Student: How can a nanobody grip a surface that mixes exposed rings, charges of both signs and glycine-rich loops? The target is the 50S ribosomal protein L25 from Micrococcaceae.

The target sequence is: MSEIKITAEPRTDFGKGYARRIRAVGDIPAVIYGNGKEPKHVTLPGHETTLAVRNKDVVLVIEVDGEQFKTRVQDIQRHPIRPELQHIDLLFVD

The starting nanobody is: QVQLVESGGGLVQPGRSLRLSCAASGYTPSFRLMAWYRQAPGKQRELVASIHKNGIPYYADSVKGRFTISRDNGKNTVYLQMNSLKPEDTAVYYCNVELPDYWGQGTQVTVSS

Here is the predicted structure of the unmutated complex.
């Protein structure tokens, strides 16, 4: 099982247009949810994350604010024409 | 553009129920995550419940077993059924949707004798 560590930024801006601004710099908005835990909202580095999720079975170890969370990719929204990822839904795993 | 219309708030006695609704217009795809937050006077806004478009919910410990969140993806509408209301549930309840991110204007819920 492949584990890849990705350093994420926590989401601190909950206003309109956040996702558009993040994508404009080439990064990917994401949510980590499930397993009875409070959803965590993060920004993933676009290039590194795009490479990592080519393997559908990858375990992403998300580091945010000095904490690490193991996750699996649940859903990826891709741009219909361009190669950019629009957003990623991640599930907490133990 | 996207507008969130909240309804269902009000003044009720302890032990009673309320059902909040929040309908989103101006956006055709289903939102990834829909949520209810609340803010009591002098306190920070807190997450009450959320629900992913696949139906997986989350509840804050203070409302588990009493509140139920649900959604209708075809109508882009999220609901909060609030049973066994307590005075501690008094707050302005805000609807939130994620990606794209929007907030409603809030609806007041007051639980008082």
């Amino acid at each position: 099982m492949s584990e890849i560590k990705i350093t994420a930024e926590p989401r601190t801006d909950f206003g309109k247009g956040y996702a558009r601004r993040i994508r404009a710099v080439g990064d990917i908005p994401a949510v980590i949810y499930g397993n009875g835990k409070e959803p965590k909202h993060v920004t993933l580095p676009g290039h590194e994350t795009t490479l990592a999720v080519r393997n559908k079975d990858v375990v992403l170890v998300i580091e945010v604010d000095g904490e690490q969370f193991k996750t699996r990719v649940q859903d990826i929204q891709r741009h219909p024409i361009r190669p950019e990822l629009q957003h990623i839904d991640l599930l907490f795993v133990d | 553009q996207v507008q969130l219309v909240e309804s269902g708030g009000g003044l009720v006695q302890p032990g009673r129920s309320l059902r909040l609704s929040c309908a989103a217009s101006g956006y055709t795809p289903s939102f990834r995550l829909m949520a209810w937050y609340r803010q009591a006077p002098g306190k920070q806004r807190e997450l009450v419940a959320s629900i992913h478009k696949n139906g997986i919910p989350y509840y804050a410990d203070s409302v588990k077993g009493r509140f139920t969140i649900s959604r209708d993806n075809g109508k882009n509408t999220v609901y909060l059924q609030m049973n066994s209301l307590k005075p501690e549930d008094t707050a302005v309840y805000y609807c939130n949707v994620e990606l794209p991110d929007y907030w409603g204007q809030g609806t007041q819920v007051t639980v008082s004798s």

Tutor: It has to cover the nonpolar patches while giving nearby polar groups suitable partners. The structures and binding effects we discuss all come from computation, not measurement. Numbering runs sequentially along each chain, with no antibody scheme, and every edit is to the nanobody.

Student: Is Lys53Arg + Leu99Asp beneficial, detrimental or neutral?

Tutor: Beneficial, by prediction, and both edits carry forward. In CDR2, Lys53 grazes target Asp75, while arginine grazes target Gln77. In CDR3, Leu99 rests against target Ala19, Pro29 and His87, while aspartate finds no steady partner. These contacts don't explain the gain, and this variant cannot separate the edits.

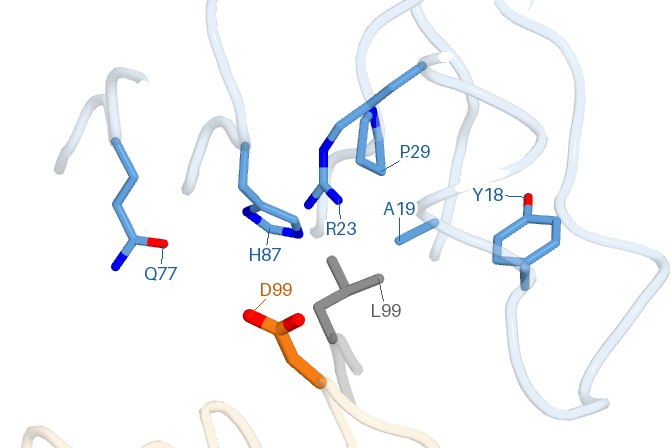
Leu99Asp near target Ala19, Pro29 and His87, with the old side chain gray, the new one orange and target residues blue. Throughout, dashed lines are the polar contacts of just the one model drawn; some don't hold up in repeat predictions, and the text doesn't count them.

Student: Against that new best design, is binding preserved, improved or reduced by Arg32Asn?

Tutor: Predicted binding is sharply reduced. Arg32 in CDR1 hydrogen-bonds to target Gln77 and His87, lies against that histidine and forms a salt bridge with target Asp89. Asparagine is shorter and uncharged, and the variant cannot be placed reliably on the target.

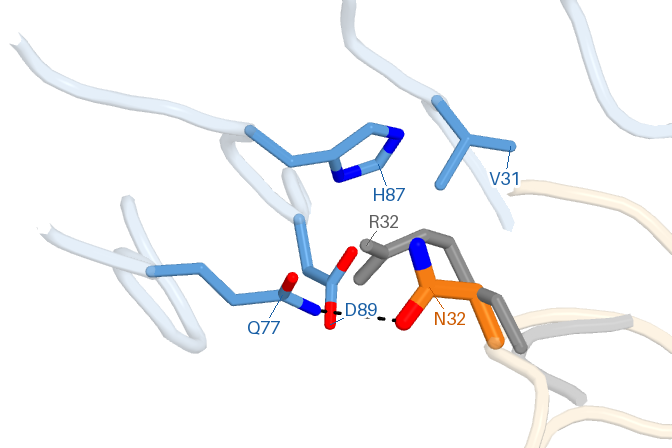
Arg32Asn beside target Gln77, His87 and Asp89.

Student: Does Tyr58Asn gain binding?

Tutor: No, it is expected to lose a great deal. Tyr58 in CDR2 lies along the target loop of Gly36, Lys37, Glu38 and Pro39. With asparagine, no dependable binding arrangement emerges, probably because a small amide cannot cover what a broad ring does.

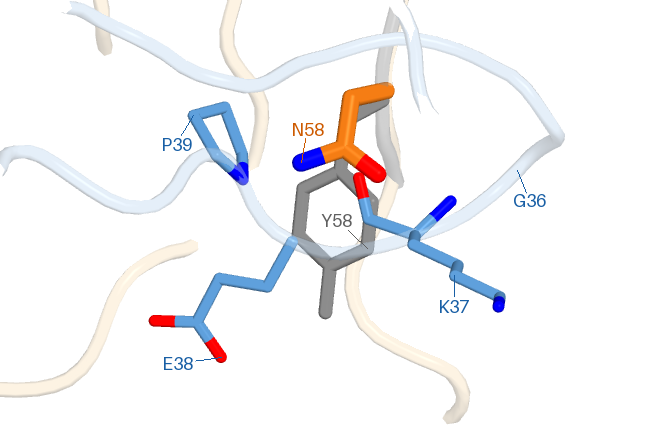
Tyr58Asn, laid onto the earlier design's pose, beside target Gly36 through Pro39.

Student: How would you label Arg32Thr?

Tutor: Strongly detrimental in the model, with the complex left uncertain. Threonine can hydrogen-bond, but like asparagine it lacks the reach and charge that arginine offers target His87 and Asp89. Polarity alone seems insufficient.

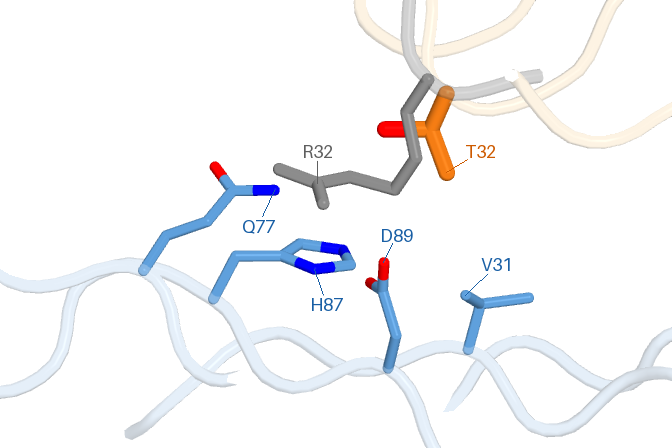
Arg32Thr beside target Gln77, His87 and Asp89.

Student: What happens to binding with Ile56Leu?

Tutor: It is predicted to fall. Ile56 in CDR2 leans on target Tyr33, and the leucine variant has no trustworthy placement. The two side chains share size and greasiness, so the position of the branch may be what matters.

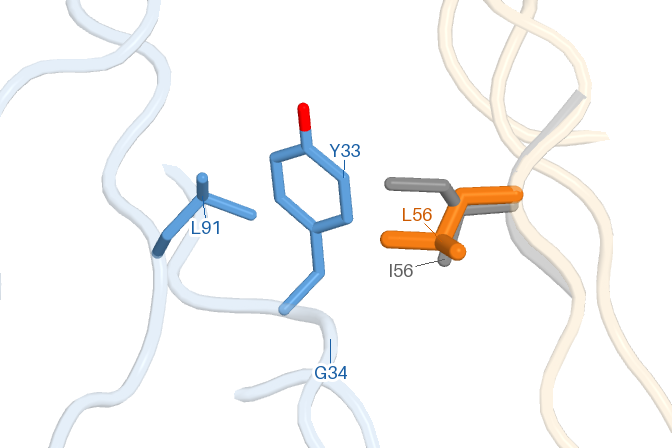
Ile56Leu near target Tyr33, Gly34 and Leu91.

Student: Is Ser50Thr a gain-of-binding variant?

Tutor: Yes, it gains predicted binding and is kept. Ser50 in CDR2 only brushes target Pro39, while threonine sits against it, plausibly through its extra methyl group. CDR3 shifts too. Asp99 takes over the salt bridge to target Arg11 from Asp101, Pro100 meets target Lys16, and Asp101 makes a backbone-to-backbone hydrogen bond with target Phe14. The benefit may therefore be partly indirect.

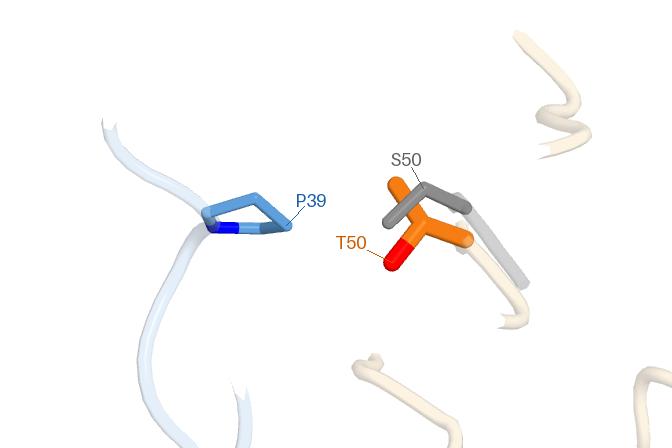
Ser50Thr next to target Pro39.

Student: Which label fits Pro100His?

Tutor: Detrimental, as computed. Pro100 in CDR3 rests on target Lys16, whereas histidine just skims target Phe14. The binder's Asn54 gains packing on target Tyr33, and its Asp99 gains a hydrogen bond involving backbone with target Arg11, but these evidently don't compensate. Proline's rigidity may also help shape the loop.

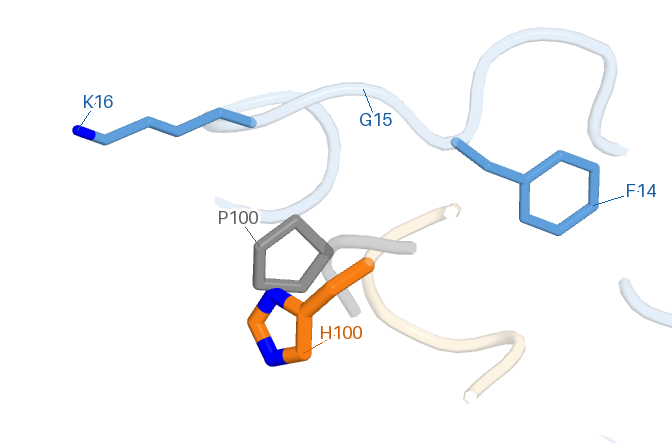
Pro100His near target Phe14, Gly15 and Lys16.

Student: Does Tyr58Arg preserve, improve or reduce binding?

Tutor: It greatly reduces modelled binding. Tyrosine's contact with the target loop from Gly36 to Pro39 gives way to an unresolved complex. Arginine could in principle pair with target Glu38, but its flexible chain seems a poor substitute for the ring.

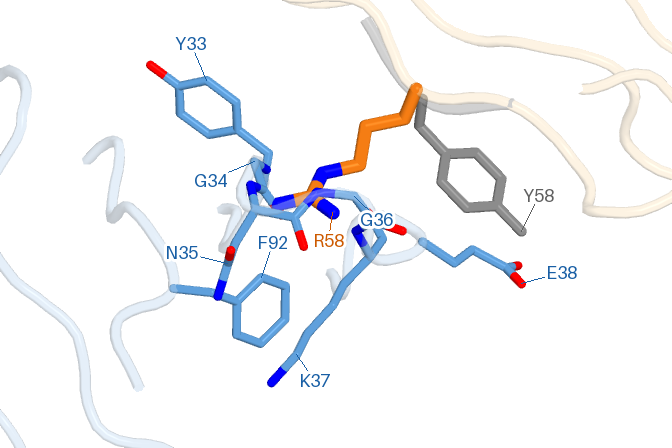
Tyr58Arg, laid onto the earlier design's pose, near target Tyr33, Lys37 and Glu38.

Student: Should Tyr58Lys count as a gain?

Tutor: No, a large loss is predicted, again without a reliable placement. Lysine has no flat face to lay along that loop. Since neutral asparagine also fares badly, the missing ring is a likelier explanation than the added charge.

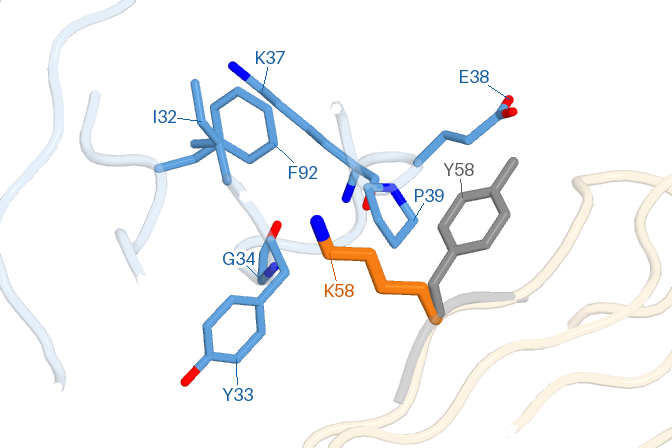
Tyr58Lys, laid onto the earlier design's pose, near target Lys37, Glu38 and Pro39.

Student: Is His52Trp beneficial, detrimental or neutral?

Tutor: The prediction is severely detrimental. His52 in CDR2 presses on target Tyr33 and hydrogen-bonds to target Asp89. With tryptophan, the model cannot settle on a complex. The larger ring system may crowd the site or misplace its hydrogen-bond donor.

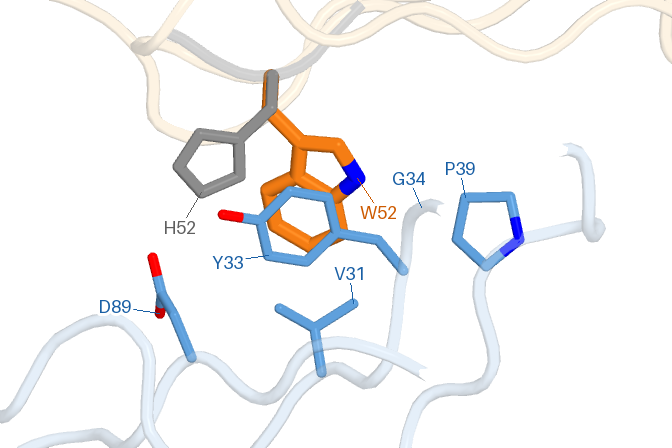
His52Trp, laid onto the earlier design's pose, near target Val31, Tyr33 and Asp89.

Student: How does binding respond to Thr50Met?

Tutor: Expected binding drops steeply. Threonine fits against target Pro39, while methionine leaves the docking in doubt. Taken with serine, this suggests room for an added methyl group but not for a long chain.

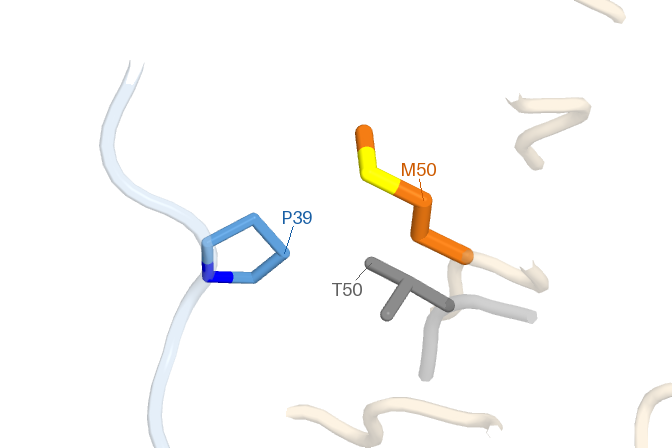
Thr50Met next to target Pro39.

Student: Does Tyr58Thr gain binding?

Tutor: No, it loses heavily in the prediction and yields no credible complex. Threonine offers a hydroxyl, as tyrosine does, but presumably cannot span target Gly36 through Pro39.

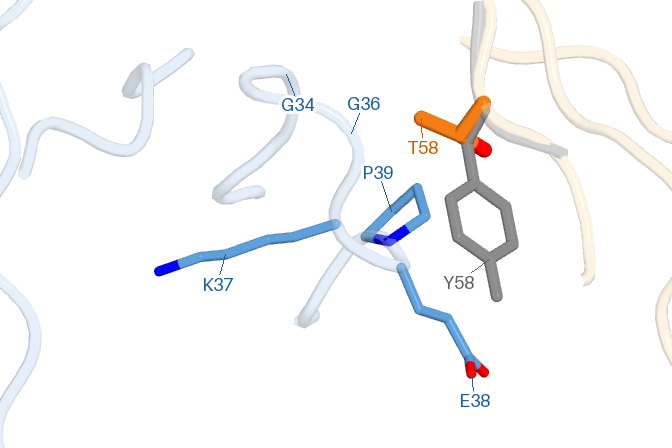
Tyr58Thr, laid onto the earlier design's pose, beside target Gly36 through Pro39.

Student: What label goes to Asn54Asp + Tyr58Arg?

Tutor: Highly detrimental, by computation. Asn54 in CDR2 hydrogen-bonds to target Tyr33 and Tyr58 covers the neighboring target loop, but the variant's contacts cannot be established. Tyr58Arg alone is already very damaging, so we learn only that Asn54Asp doesn't rescue it.

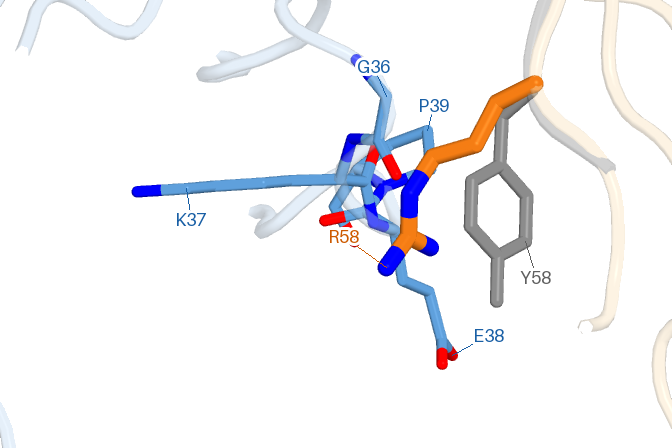
The Tyr58Arg edit of this variant, laid onto the earlier design's pose, beside target Gly36 through Pro39.

Student: Is binding preserved, improved or reduced after Glu98Asp?

Tutor: Roughly preserved, according to the model, so the best design so far stands. Glu98 in CDR3 both hydrogen-bonds to and lies against target His41. The shorter aspartate keeps only the hydrogen bond, and the binder's Pro100 slips off target Lys16. That packing seems to matter little.

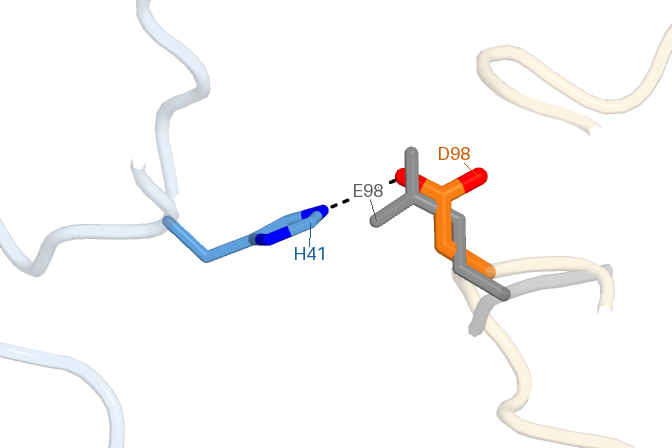
Glu98Asp beside target His41.

Student: Is Leu33Phe a gain-of-binding variant?

Tutor: Yes, it is predicted to gain, and it becomes the best design so far. The binder's Leu33 in CDR1 reaches only target Pro39. Phenylalanine keeps that contact and extends to target Val31, Tyr33 and His41. A broad, flat side chain appears to suit this cluster of rings and nonpolar carbon.

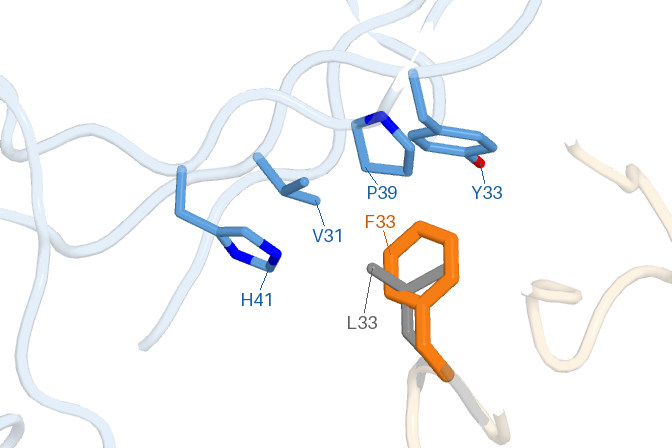
Leu33Phe among target Val31, Tyr33, Pro39 and His41.

Student: How would you classify Asp99Lys + Tyr102Phe?

Tutor: As very detrimental to predicted binding. Lysine gives up Asp99's salt bridge with target Arg11 and rests on target Phe14 instead. Tyr102 in CDR3 grazes target Lys16, while phenylalanine makes no lasting contact. The binder's Asp101 also loses its backbone hydrogen bond and packing with target Phe14. Reversing the charge near an arginine is a plausible cause, but neither edit is tested alone.

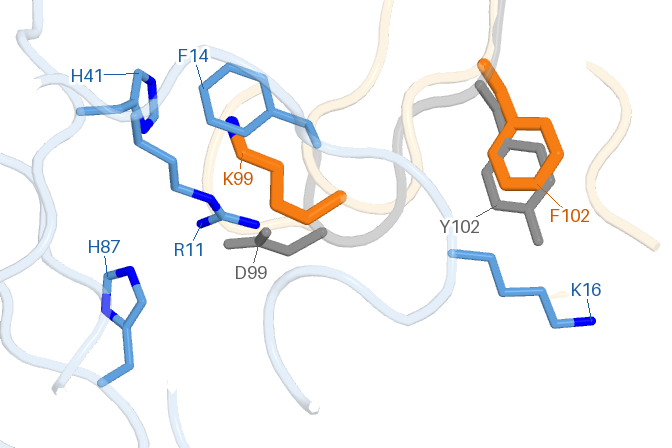
Asp99Lys + Tyr102Phe near target Arg11, Phe14 and Lys16.

Student: What does Asp99Leu do to binding?

Tutor: It reduces computed binding. Leucine trades the salt bridge to target Arg11 for contact with target Tyr18, and the binder's Asp101 again loses its hold on target Phe14. This isolates position 99: in the present design, aspartate is favored over the original leucine, perhaps because the charge pair steadies CDR3.

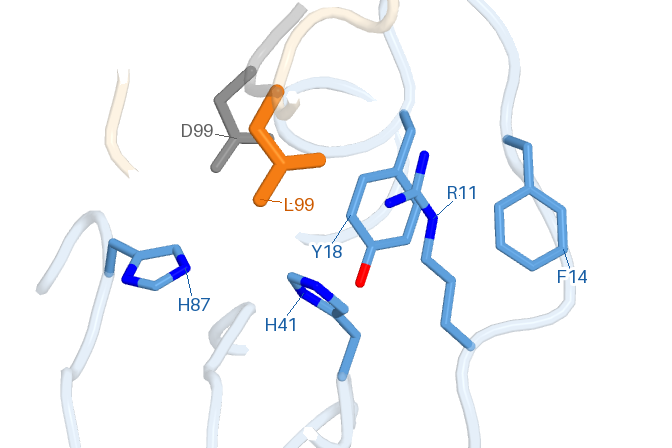
Asp99Leu near target Arg11, Phe14 and Tyr18.

Student: Should Glu98Asn be considered a gain?

Tutor: Yes, the model has it gaining binding, and it carries forward. Asparagine keeps the hydrogen bond to target His41, and the binder's Asp99 now also nestles against target Phe14. Aspartate, of similar length, made little difference earlier, so removing a charge beside Asp99 may be what helps, though that comparison predates Leu33Phe.

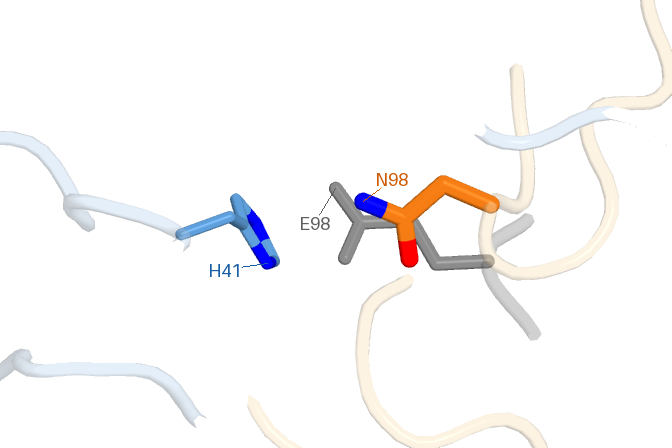
Glu98Asn beside target His41.

Student: Is Phe33Leu beneficial, detrimental or neutral?

Tutor: Detrimental, the prediction says. Leucine keeps target Pro39 but lets go of target Val31, Tyr33 and His41, and the binder's Asp99 loses its contact with target Phe14. Adding and removing the ring thus tell the same story.

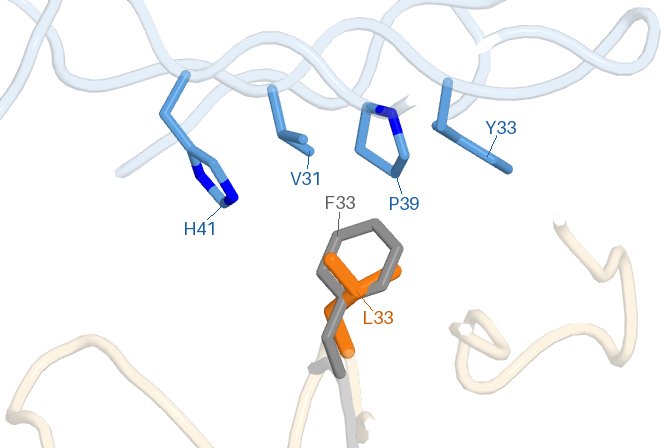
Phe33Leu among target Val31, Tyr33, Pro39 and His41.

Student: Which design is best overall?

Tutor: The one carrying Leu33Phe + Ser50Thr + Lys53Arg + Glu98Asn + Leu99Asp. It is predicted to bind far better than the start, and its interface is modelled with confidence.

Its sequence is: QVQLVESGGGLVQPGRSLRLSCAASGYTPSFRFMAWYRQAPGKQRELVATIHRNGIPYYADSVKGRFTISRDNGKNTVYLQMNSLKPEDTAVYYCNVNDPDYWGQGTQVTVSS

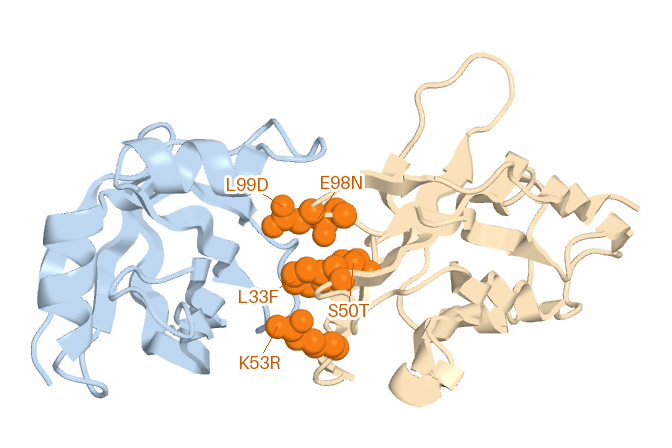
The whole final complex, with the target pale blue, the binder pale orange and side chains that differ from the start as orange spheres.

Student: So what does this target want from a binder?

Tutor: The predictions favor rings over its exposed packing surfaces: binder Phe33 across target Val31, Tyr33, Pro39 and His41, and binder Tyr58 along the loop from Gly36 to Pro39. Around these they favor a close fit, with a small branched Thr50 on target Pro39 and Ile56 on target Tyr33.

On the polar side, they favor the long, positive Arg32 for target His87 and Asp89, the compact His52 for target Tyr33 and Asp89, a neutral hydrogen-bonding Asn98 for target His41, and an acidic Asp99 for target Arg11. Binder Leu47 on target Glu38, Asn54 on target Tyr33 and the Asp101 backbone on target Phe14 complete the interface, though none is tested alone.

They argue against short polar residues at binder position 32, giving up the ring at 33 or 58, extra bulk at 50 or 52, leucine at 56, histidine in place of Pro100, and losing the acid at 99.